A phenylalanine, flanked by an aspartate and a proline, sits on a surface loop of our target, a bacterial protein-L-isoaspartate O-methyltransferase. A 70-residue minibinder covers this loop with its third helix, while its first helix and C-terminal tail reach the surface on either side.

Target: MLLLALAGLFFSGGGPAPGRDENTVFARRRQAMVAGQLASRDIRDKRVLEAMGRVPRHLFIPPESRELAYEDFPLPIEEGQTISQPYIVALMTQCLELRGGERILEIGTGSGYQAAVLSVLAAKVYTIEYHASLAGTAAARLAELGYANVEVRSGDGFFGWPEAAPFDGIIVTCAARRLPKPLFDQLTEGGRLVIPLGRAADVQRLVRVRKVKEKPVEEEITLVRFVPMLGADKNKR

Starting binder: MKKKLSARELAEKIVKFFETHDLDEEEFVKEFIKENLGLEPDEVSPLLIALVIVLKQFLKFKKNGLEFVI

This is the structural model for those sequences.
Amino acid sequence: MLLLALAGLFFSGGGPAPGRDENTVFARRRQAMVAGQLASRDIRDKRVLEAMGRVPRHLFIPPESRELAYEDFPLPIEEGQTISQPYIVALMTQCLELRGGERILEIGTGSGYQAAVLSVLAAKVYTIEYHASLAGTAAARLAELGYANVEVRSGDGFFGWPEAAPFDGIIVTCAARRLPKPLFDQLTEGGRLVIPLGRAADVQRLVRVRKVKEKPVEEEITLVRFVPMLGADKNKR
Amino acid sequence: MKKKLSARELAEKIVKFFETHDLDEEEFVKEFIKENLGLEPDEVSPLLIALVIVLKQFLKFKKNGLEFVI
């Protein structure tokens, strides 16, 4: 039922890259996504809703699948990765409780879409992607689209980004079995860390961790299923 | 007139196939591609295979009563 409505919600040619009529259709679909998938649910932060309505999600998706960009599900990208369901992107962003001045670390750059949303809402975004090819492509896309406050690196996100630490917020967009100690250590006092905890093959718990007097205070937000990344290394987990 | 399936048409067919077949992931991919495209998995793009897998996983998660999926 929900996916049958896909056909009624998007029908752009998906093929023509630059076009005024195509941009208008995507803009309308993006606003329909915000109203029907986000504001109608528990996404209440108006700045998050405005950012989700501004970032052109369809430009972060392979051209072959652009018609599906604003549908209520994840989509595949390169290297066996996905661009997350719009609702999950918005929910995780809202859980960071952004005010506008924050320095944010993202683990799992992927297409760069989550980083672009954070870029609109925070002072600076640092994002780490395990796959060098994805990191390079995401960096180029973010620069071309004008998200100048995003810095991308390739590497093992488990270790965070010590050179830029501490961070006011940390968001992890891939499953982890346990809270990585380096990420918690790099979080500021009062900072928030949002992470799906559980095995990659299972349903994960989406958790927000606050640093309070140097100790983690965990709150379970909801159940999620993240598609496994290469970073779901069985030897480390 | 040769018309290739759009991403939207593929998504609709994946939903219908999911609603009428109870197959594990490997069988789902193989039978979907054979029945709807007349091809074998190694004859289609990796992106198309990924789309079938991602949507099948999403639909299974939703069917089990969980509202949120990556």

Every structure and binding effect here is computed, not measured. Each variant is built on the baseline, the best design so far, and compared with it.

The first mutation is F61Q, in the binder's third helix, where the phenylalanine rests on target V203 and R225. The variant is predicted to bind about as tightly as the baseline, which stays. Glutamine keeps R225 and loses V203, so a ring seems optional here.

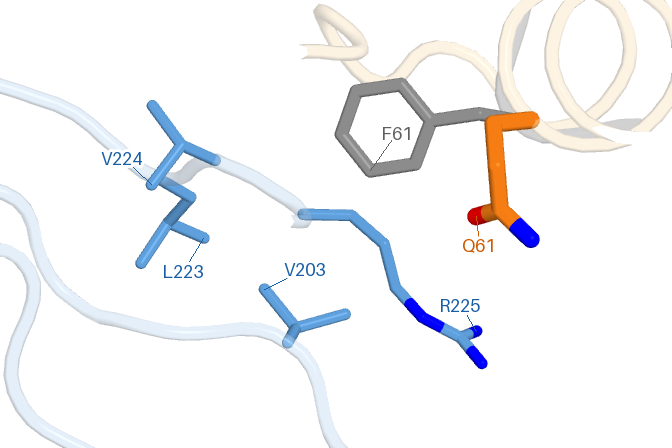
F61Q near target V203 and R225, with the old side chain gray, the new one orange and target residues blue. These views use one predicted model apiece and draw its polar contacts as dashes; the text counts only contacts that most of the models share.

Next, L55A shortens a third-helix leucine that lies against target F73, and E67R reverses the charge of a tail residue that grazes target Q85. Predicted binding is far worse. Alanine makes no steady contact, and arginine only brushes target T222. Uncovering F73 could be costly, but either mutation may be responsible.

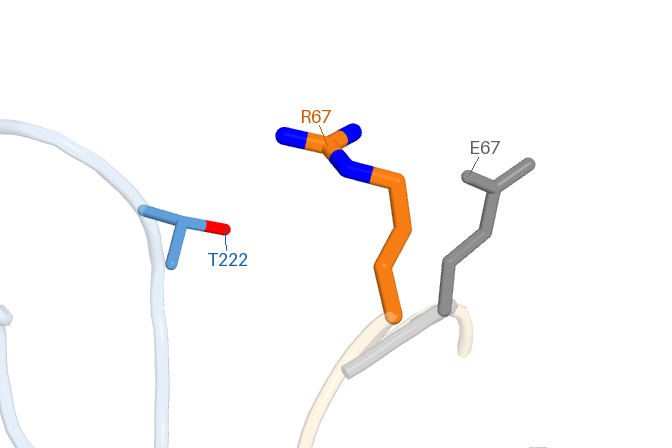
E67R beside target T222.

E67I and V69A both alter the binder's tail, where the glutamate skims target Q85 and the valine skims Q85, I88 and R225. In the model, binding improves, and this becomes the baseline. Isoleucine settles against target Y87 and T222, and alanine against I88 and V224. Together they appear to seat a loose tail on a largely hydrophobic patch.

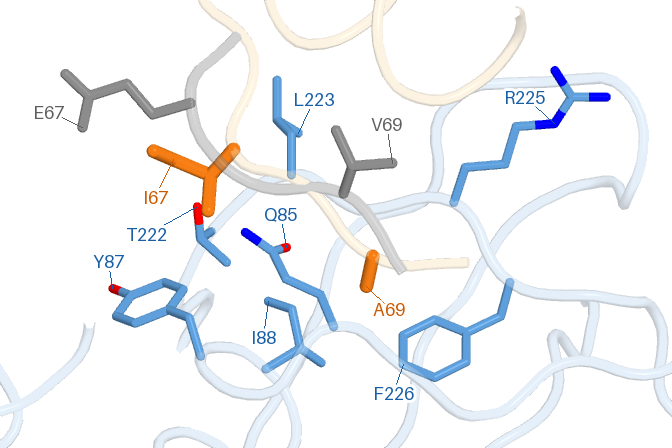
E67I and V69A among target Y87, I88, T222 and R225.

R8A removes a first-helix arginine that forms salt bridges with target E67 and E71, despite lying near the positive R29. It comes with F58L, at a third-helix ring touching target F73, P74 and Q85. The pair seems to diminish predicted affinity sharply. Alanine cannot pair with the glutamates and leucine keeps only F73, so both losses may contribute.

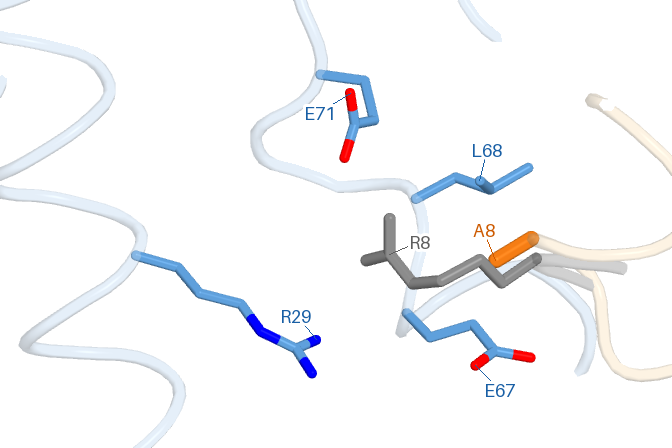
R8A with target R29, E67, L68 and E71.

L55Y and F58Y put tyrosines at two binder positions that touch target F73, with F58 also reaching P74 and Q85. This binder is expected to bind much less tightly. Both tyrosines still meet F73, and Y58 hydrogen-bonds to the backbone of target D72 while losing P74 and Q85. Two large rings may be awkward neighbors, though the contacts don't establish that.

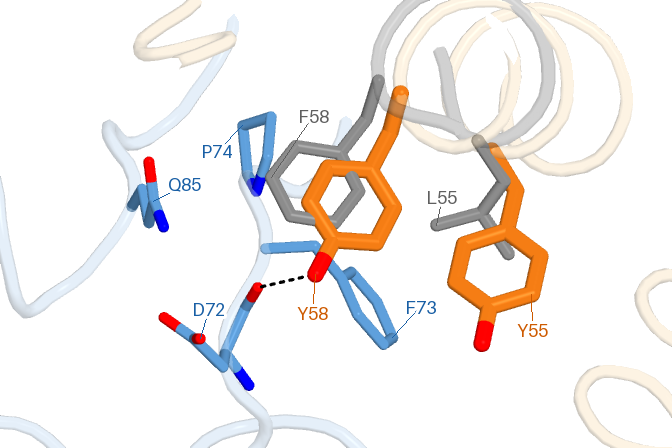
L55Y and F58Y around target D72, F73 and P74.

L47F enlarges a third-helix residue lying across target P62, E64 and P76, while F68M replaces a tail ring resting on target Q85. The computed binding is much the same, so neither is kept. F47 adds target S65 and M68 moves to Y87, but binder I70 loses its backbone hydrogen bond to R225. Gains and losses may cancel.

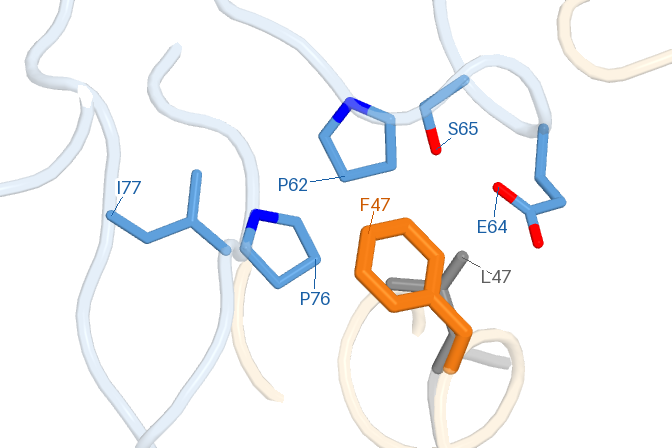
L47F beside target P62, E64, S65 and P76.

F61I revisits the binder ring on target V203 and R225, and L66V shortens a tail residue that also touches V203. Predicted binding is essentially unchanged, and the baseline stands. I61 retains R225, while V66 touches V203 and L223. Again, position 61 seems to manage without a ring.

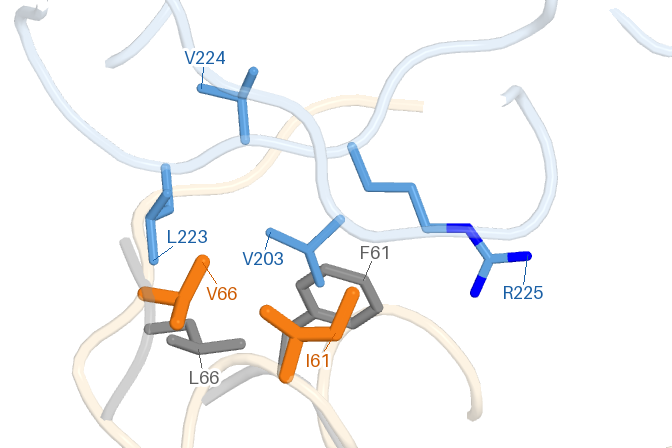
F61I and L66V near target V203, L223 and R225.

I70G strips the side chain from the binder's last residue, which touches target P74 and T82 and forms a backbone hydrogen bond with R225. The mutation seems to enhance predicted affinity and is carried forward. Glycine bonds to the backbone of target V227, and binder I67 takes over the bond to R225. Losing the bulk probably lets the tail shift and pair along the target's strand.

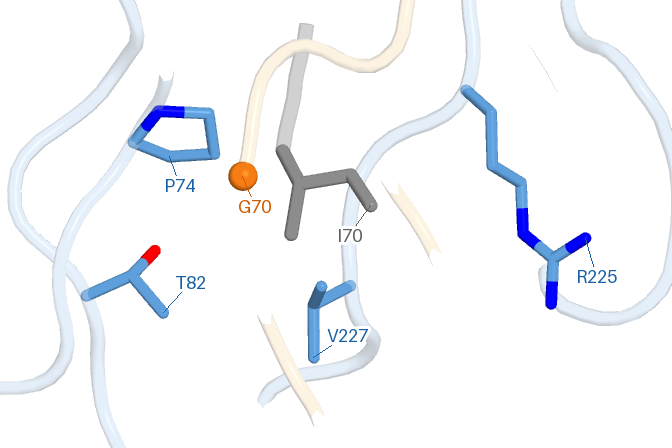
I70G with target P74, T82, R225 and V227.

A69W and G70Q enlarge both of the tail's final residues. A69 tucks against target I88 and F226 and makes backbone bonds with Q85 and R225, while G70 bonds with V227. The model expects this binder to hold less tightly. Tryptophan only grazes Q85 and I88, glutamine leans on F226, and those backbone bonds are gone. There seems to be too little room for this much bulk.

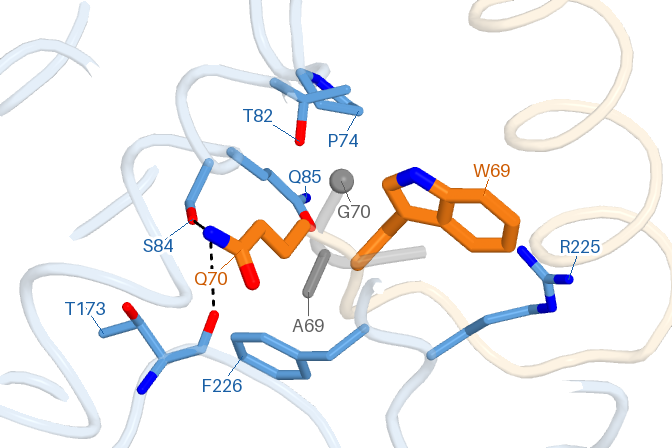
A69W and G70Q near target Q85, R225 and F226.

A50L enlarges a third-helix alanine facing target P76, and F68V shrinks the tail ring, now resting on target P74 and R225. Binding is predicted to be far worse. Leucine still touches P76, but valine hardly reaches its neighbors, and binder I67 loses its bond to R225. A loosened tail is one explanation, and crowding at P76 is another.

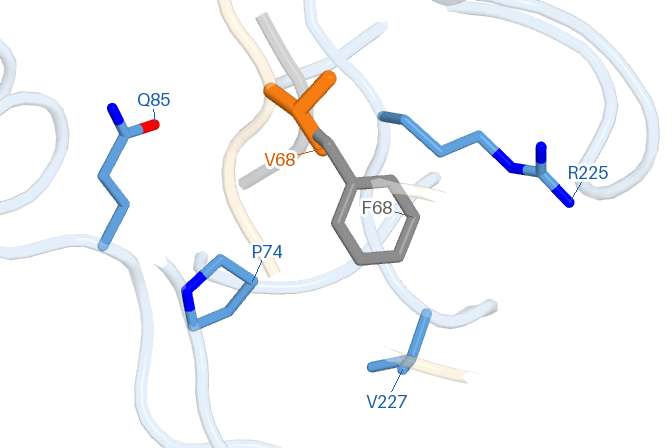
F68V among target P74, Q85, R225 and V227.

L51Y changes a third-helix leucine nestled against target L68 and P76. Computed binding is severely impaired. Tyrosine keeps P76, reaches L75 and hydrogen-bonds to S65, but leaves L68, and binder L47 slips off target P62. The new bond apparently cannot make up for a poorer hydrophobic fit.

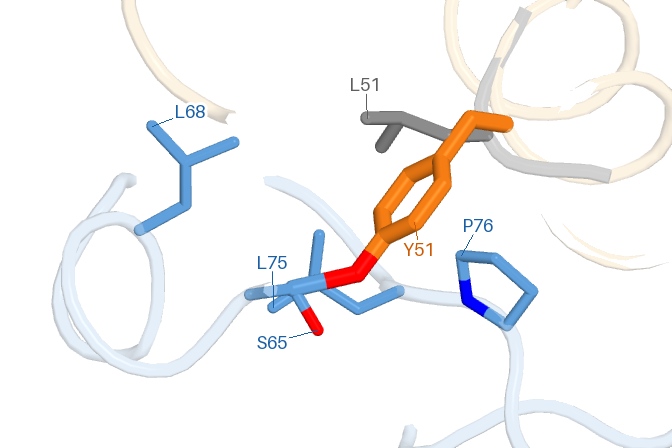
L51Y with target S65, L68, L75 and P76.

I67V removes a single carbon from the tail residue that sits against target Y87, I88 and V224 and bonds with the R225 backbone. This seems to diminish predicted affinity. Valine only brushes those residues, suggesting that the patch needs isoleucine's extra reach.

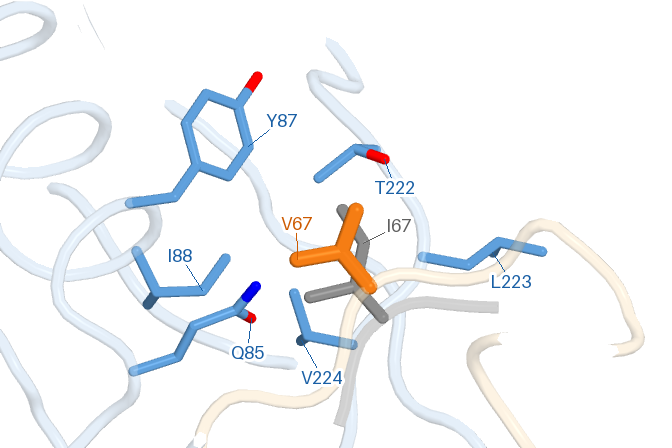
I67V beside target Y87, I88 and V224.

F58W and F68Y swap two binder rings, the first touching target D72 and F73, the second P74 and R225. This binder is predicted to bind more tightly and becomes the baseline. Both keep their partners, and tryptophan adds a hydrogen bond to the D72 backbone. That may help, although Y58 made such a bond in a variant that fared badly, and neither mutation is tested alone.

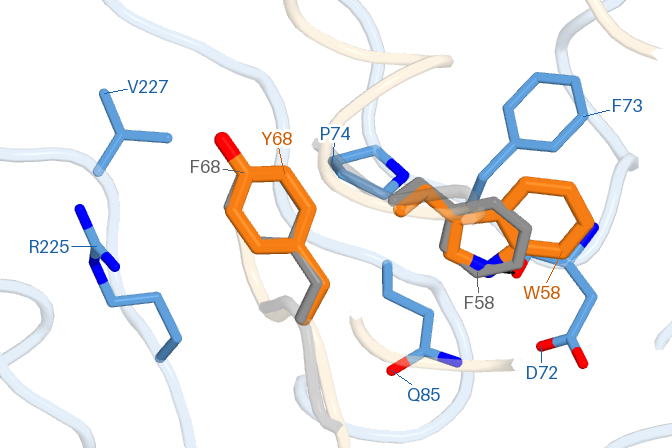
F58W and F68Y with target D72, F73, P74 and R225.

S6K changes a residue just before the binder's first helix that grazes target E67, and V54F enlarges a third-helix valine lying on target P74 and P76. The modelled binding is much worse. Lysine still only grazes E67, while phenylalanine trades P74 for T82. The ring is the likelier cause, since it may not fit against the two prolines.

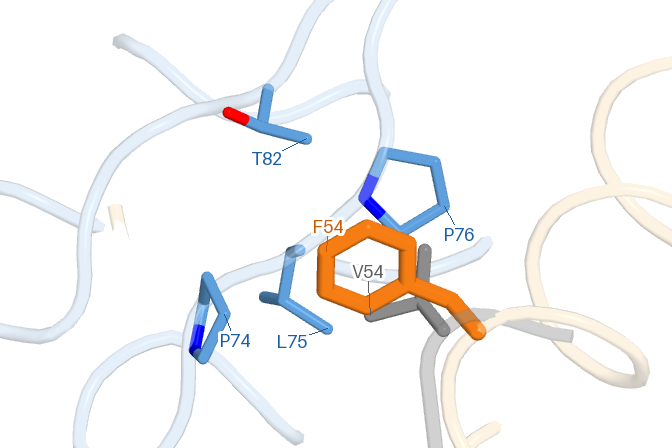
V54F beside target P74, P76 and T82.

A50G and V54T alter the same face of the third helix, where alanine touches target P76 and valine touches P74 and P76. Predicted binding is about level, and neither is kept. Glycine scarcely reaches P76 and threonine holds only P74, so a little less contact here seems tolerable.

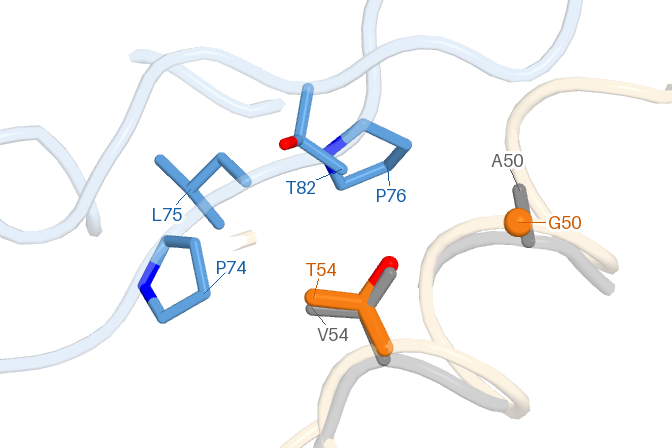
A50G and V54T near target P74 and P76.

V54T then appears alone, replacing the binder valine on target P74 and P76. It seems to leave predicted affinity intact, so the baseline stays. Threonine has nearly valine's shape and touches both prolines, which suggests that size matters more here than strict hydrophobicity.

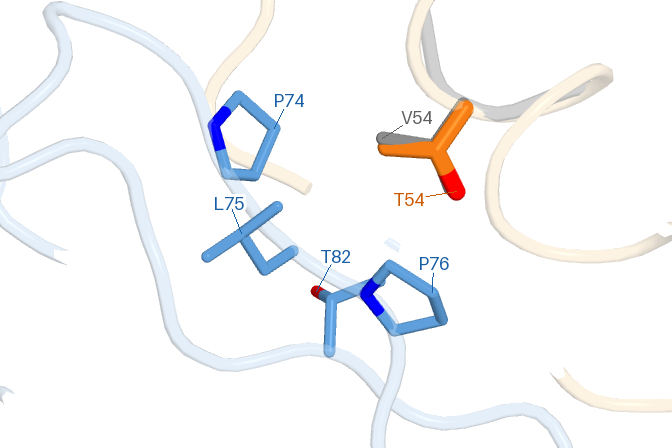
V54T against target P74 and P76.

Y68H puts a smaller, more polar ring in place of the tail tyrosine on target P74 and R225. The binder is expected to bind less tightly. Histidine moves to target Y87, I88 and T222 and bonds with the R225 backbone, while binder I67 loses Y87 and V224 and W58 loses its hydrogen bond. The tail appears to slide, displacing the isoleucine from its patch.

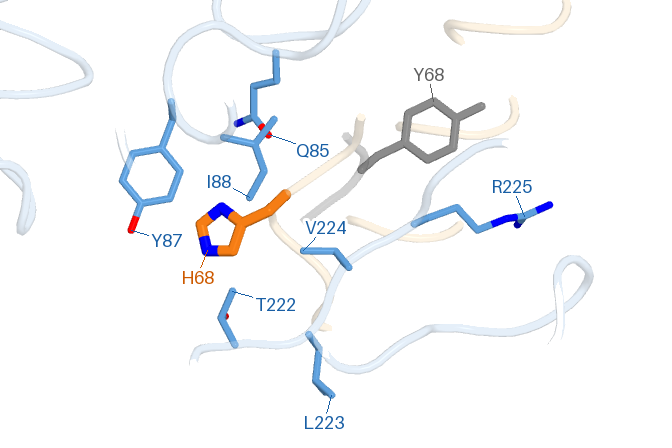
Y68H among target Y87, I88, T222 and R225.

S6T changes the binder serine that skims target E67, and W58H replaces the tryptophan that touches target D72 and F73 and bonds to the D72 backbone. The computed binding is about the same, and the baseline holds. Threonine still only skims E67, and histidine keeps just F73, so the D72 bond looks dispensable.

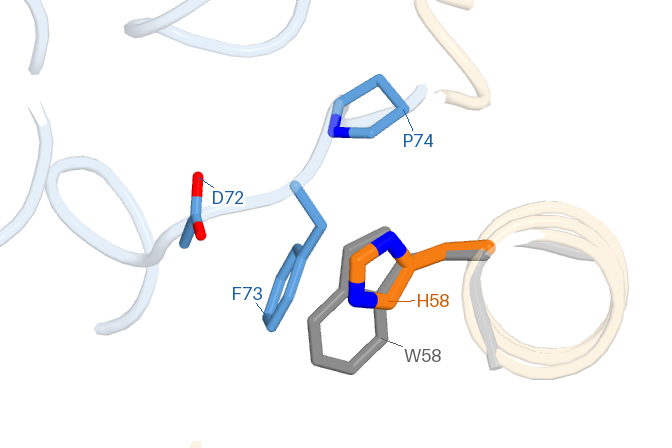
W58H beside target D72, F73 and P74.

The best design overall carries F58W, E67I, F68Y, V69A and I70G. It is predicted to bind far better than the starting binder, with a confidently modelled interface.

Final binder: MKKKLSARELAEKIVKFFETHDLDEEEFVKEFIKENLGLEPDEVSPLLIALVIVLKQWLKFKKNGLIYAG

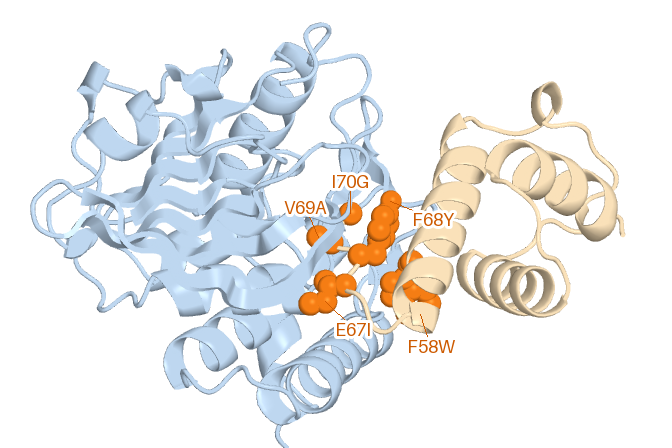
The final complex, with the target pale blue, the binder pale orange and side chains that differ from the start as orange spheres.

The predictions favor a tail that lies close along the target's strand, making backbone hydrogen bonds to R225 and V227. That means isoleucine at binder position 67 to reach target Y87, I88 and V224, phenylalanine or tyrosine at 68 against P74 and R225, and very small residues at 69 and 70. Valine at 67, histidine at 68 and a bulky tail tip all fare worse.

On the third helix, the predictions favor leucine at 51 against target L68 and P76, small side chains at 50 and 54, and leucine at 55 with a ring at 58 to cover target F73. Binder R8, facing target E67 and E71, looks worth keeping, while 47 and 61 appear more forgiving. Avoid tyrosine at 51, and be wary of extra bulk at 50, 54 and 55, though that evidence comes only from paired mutations.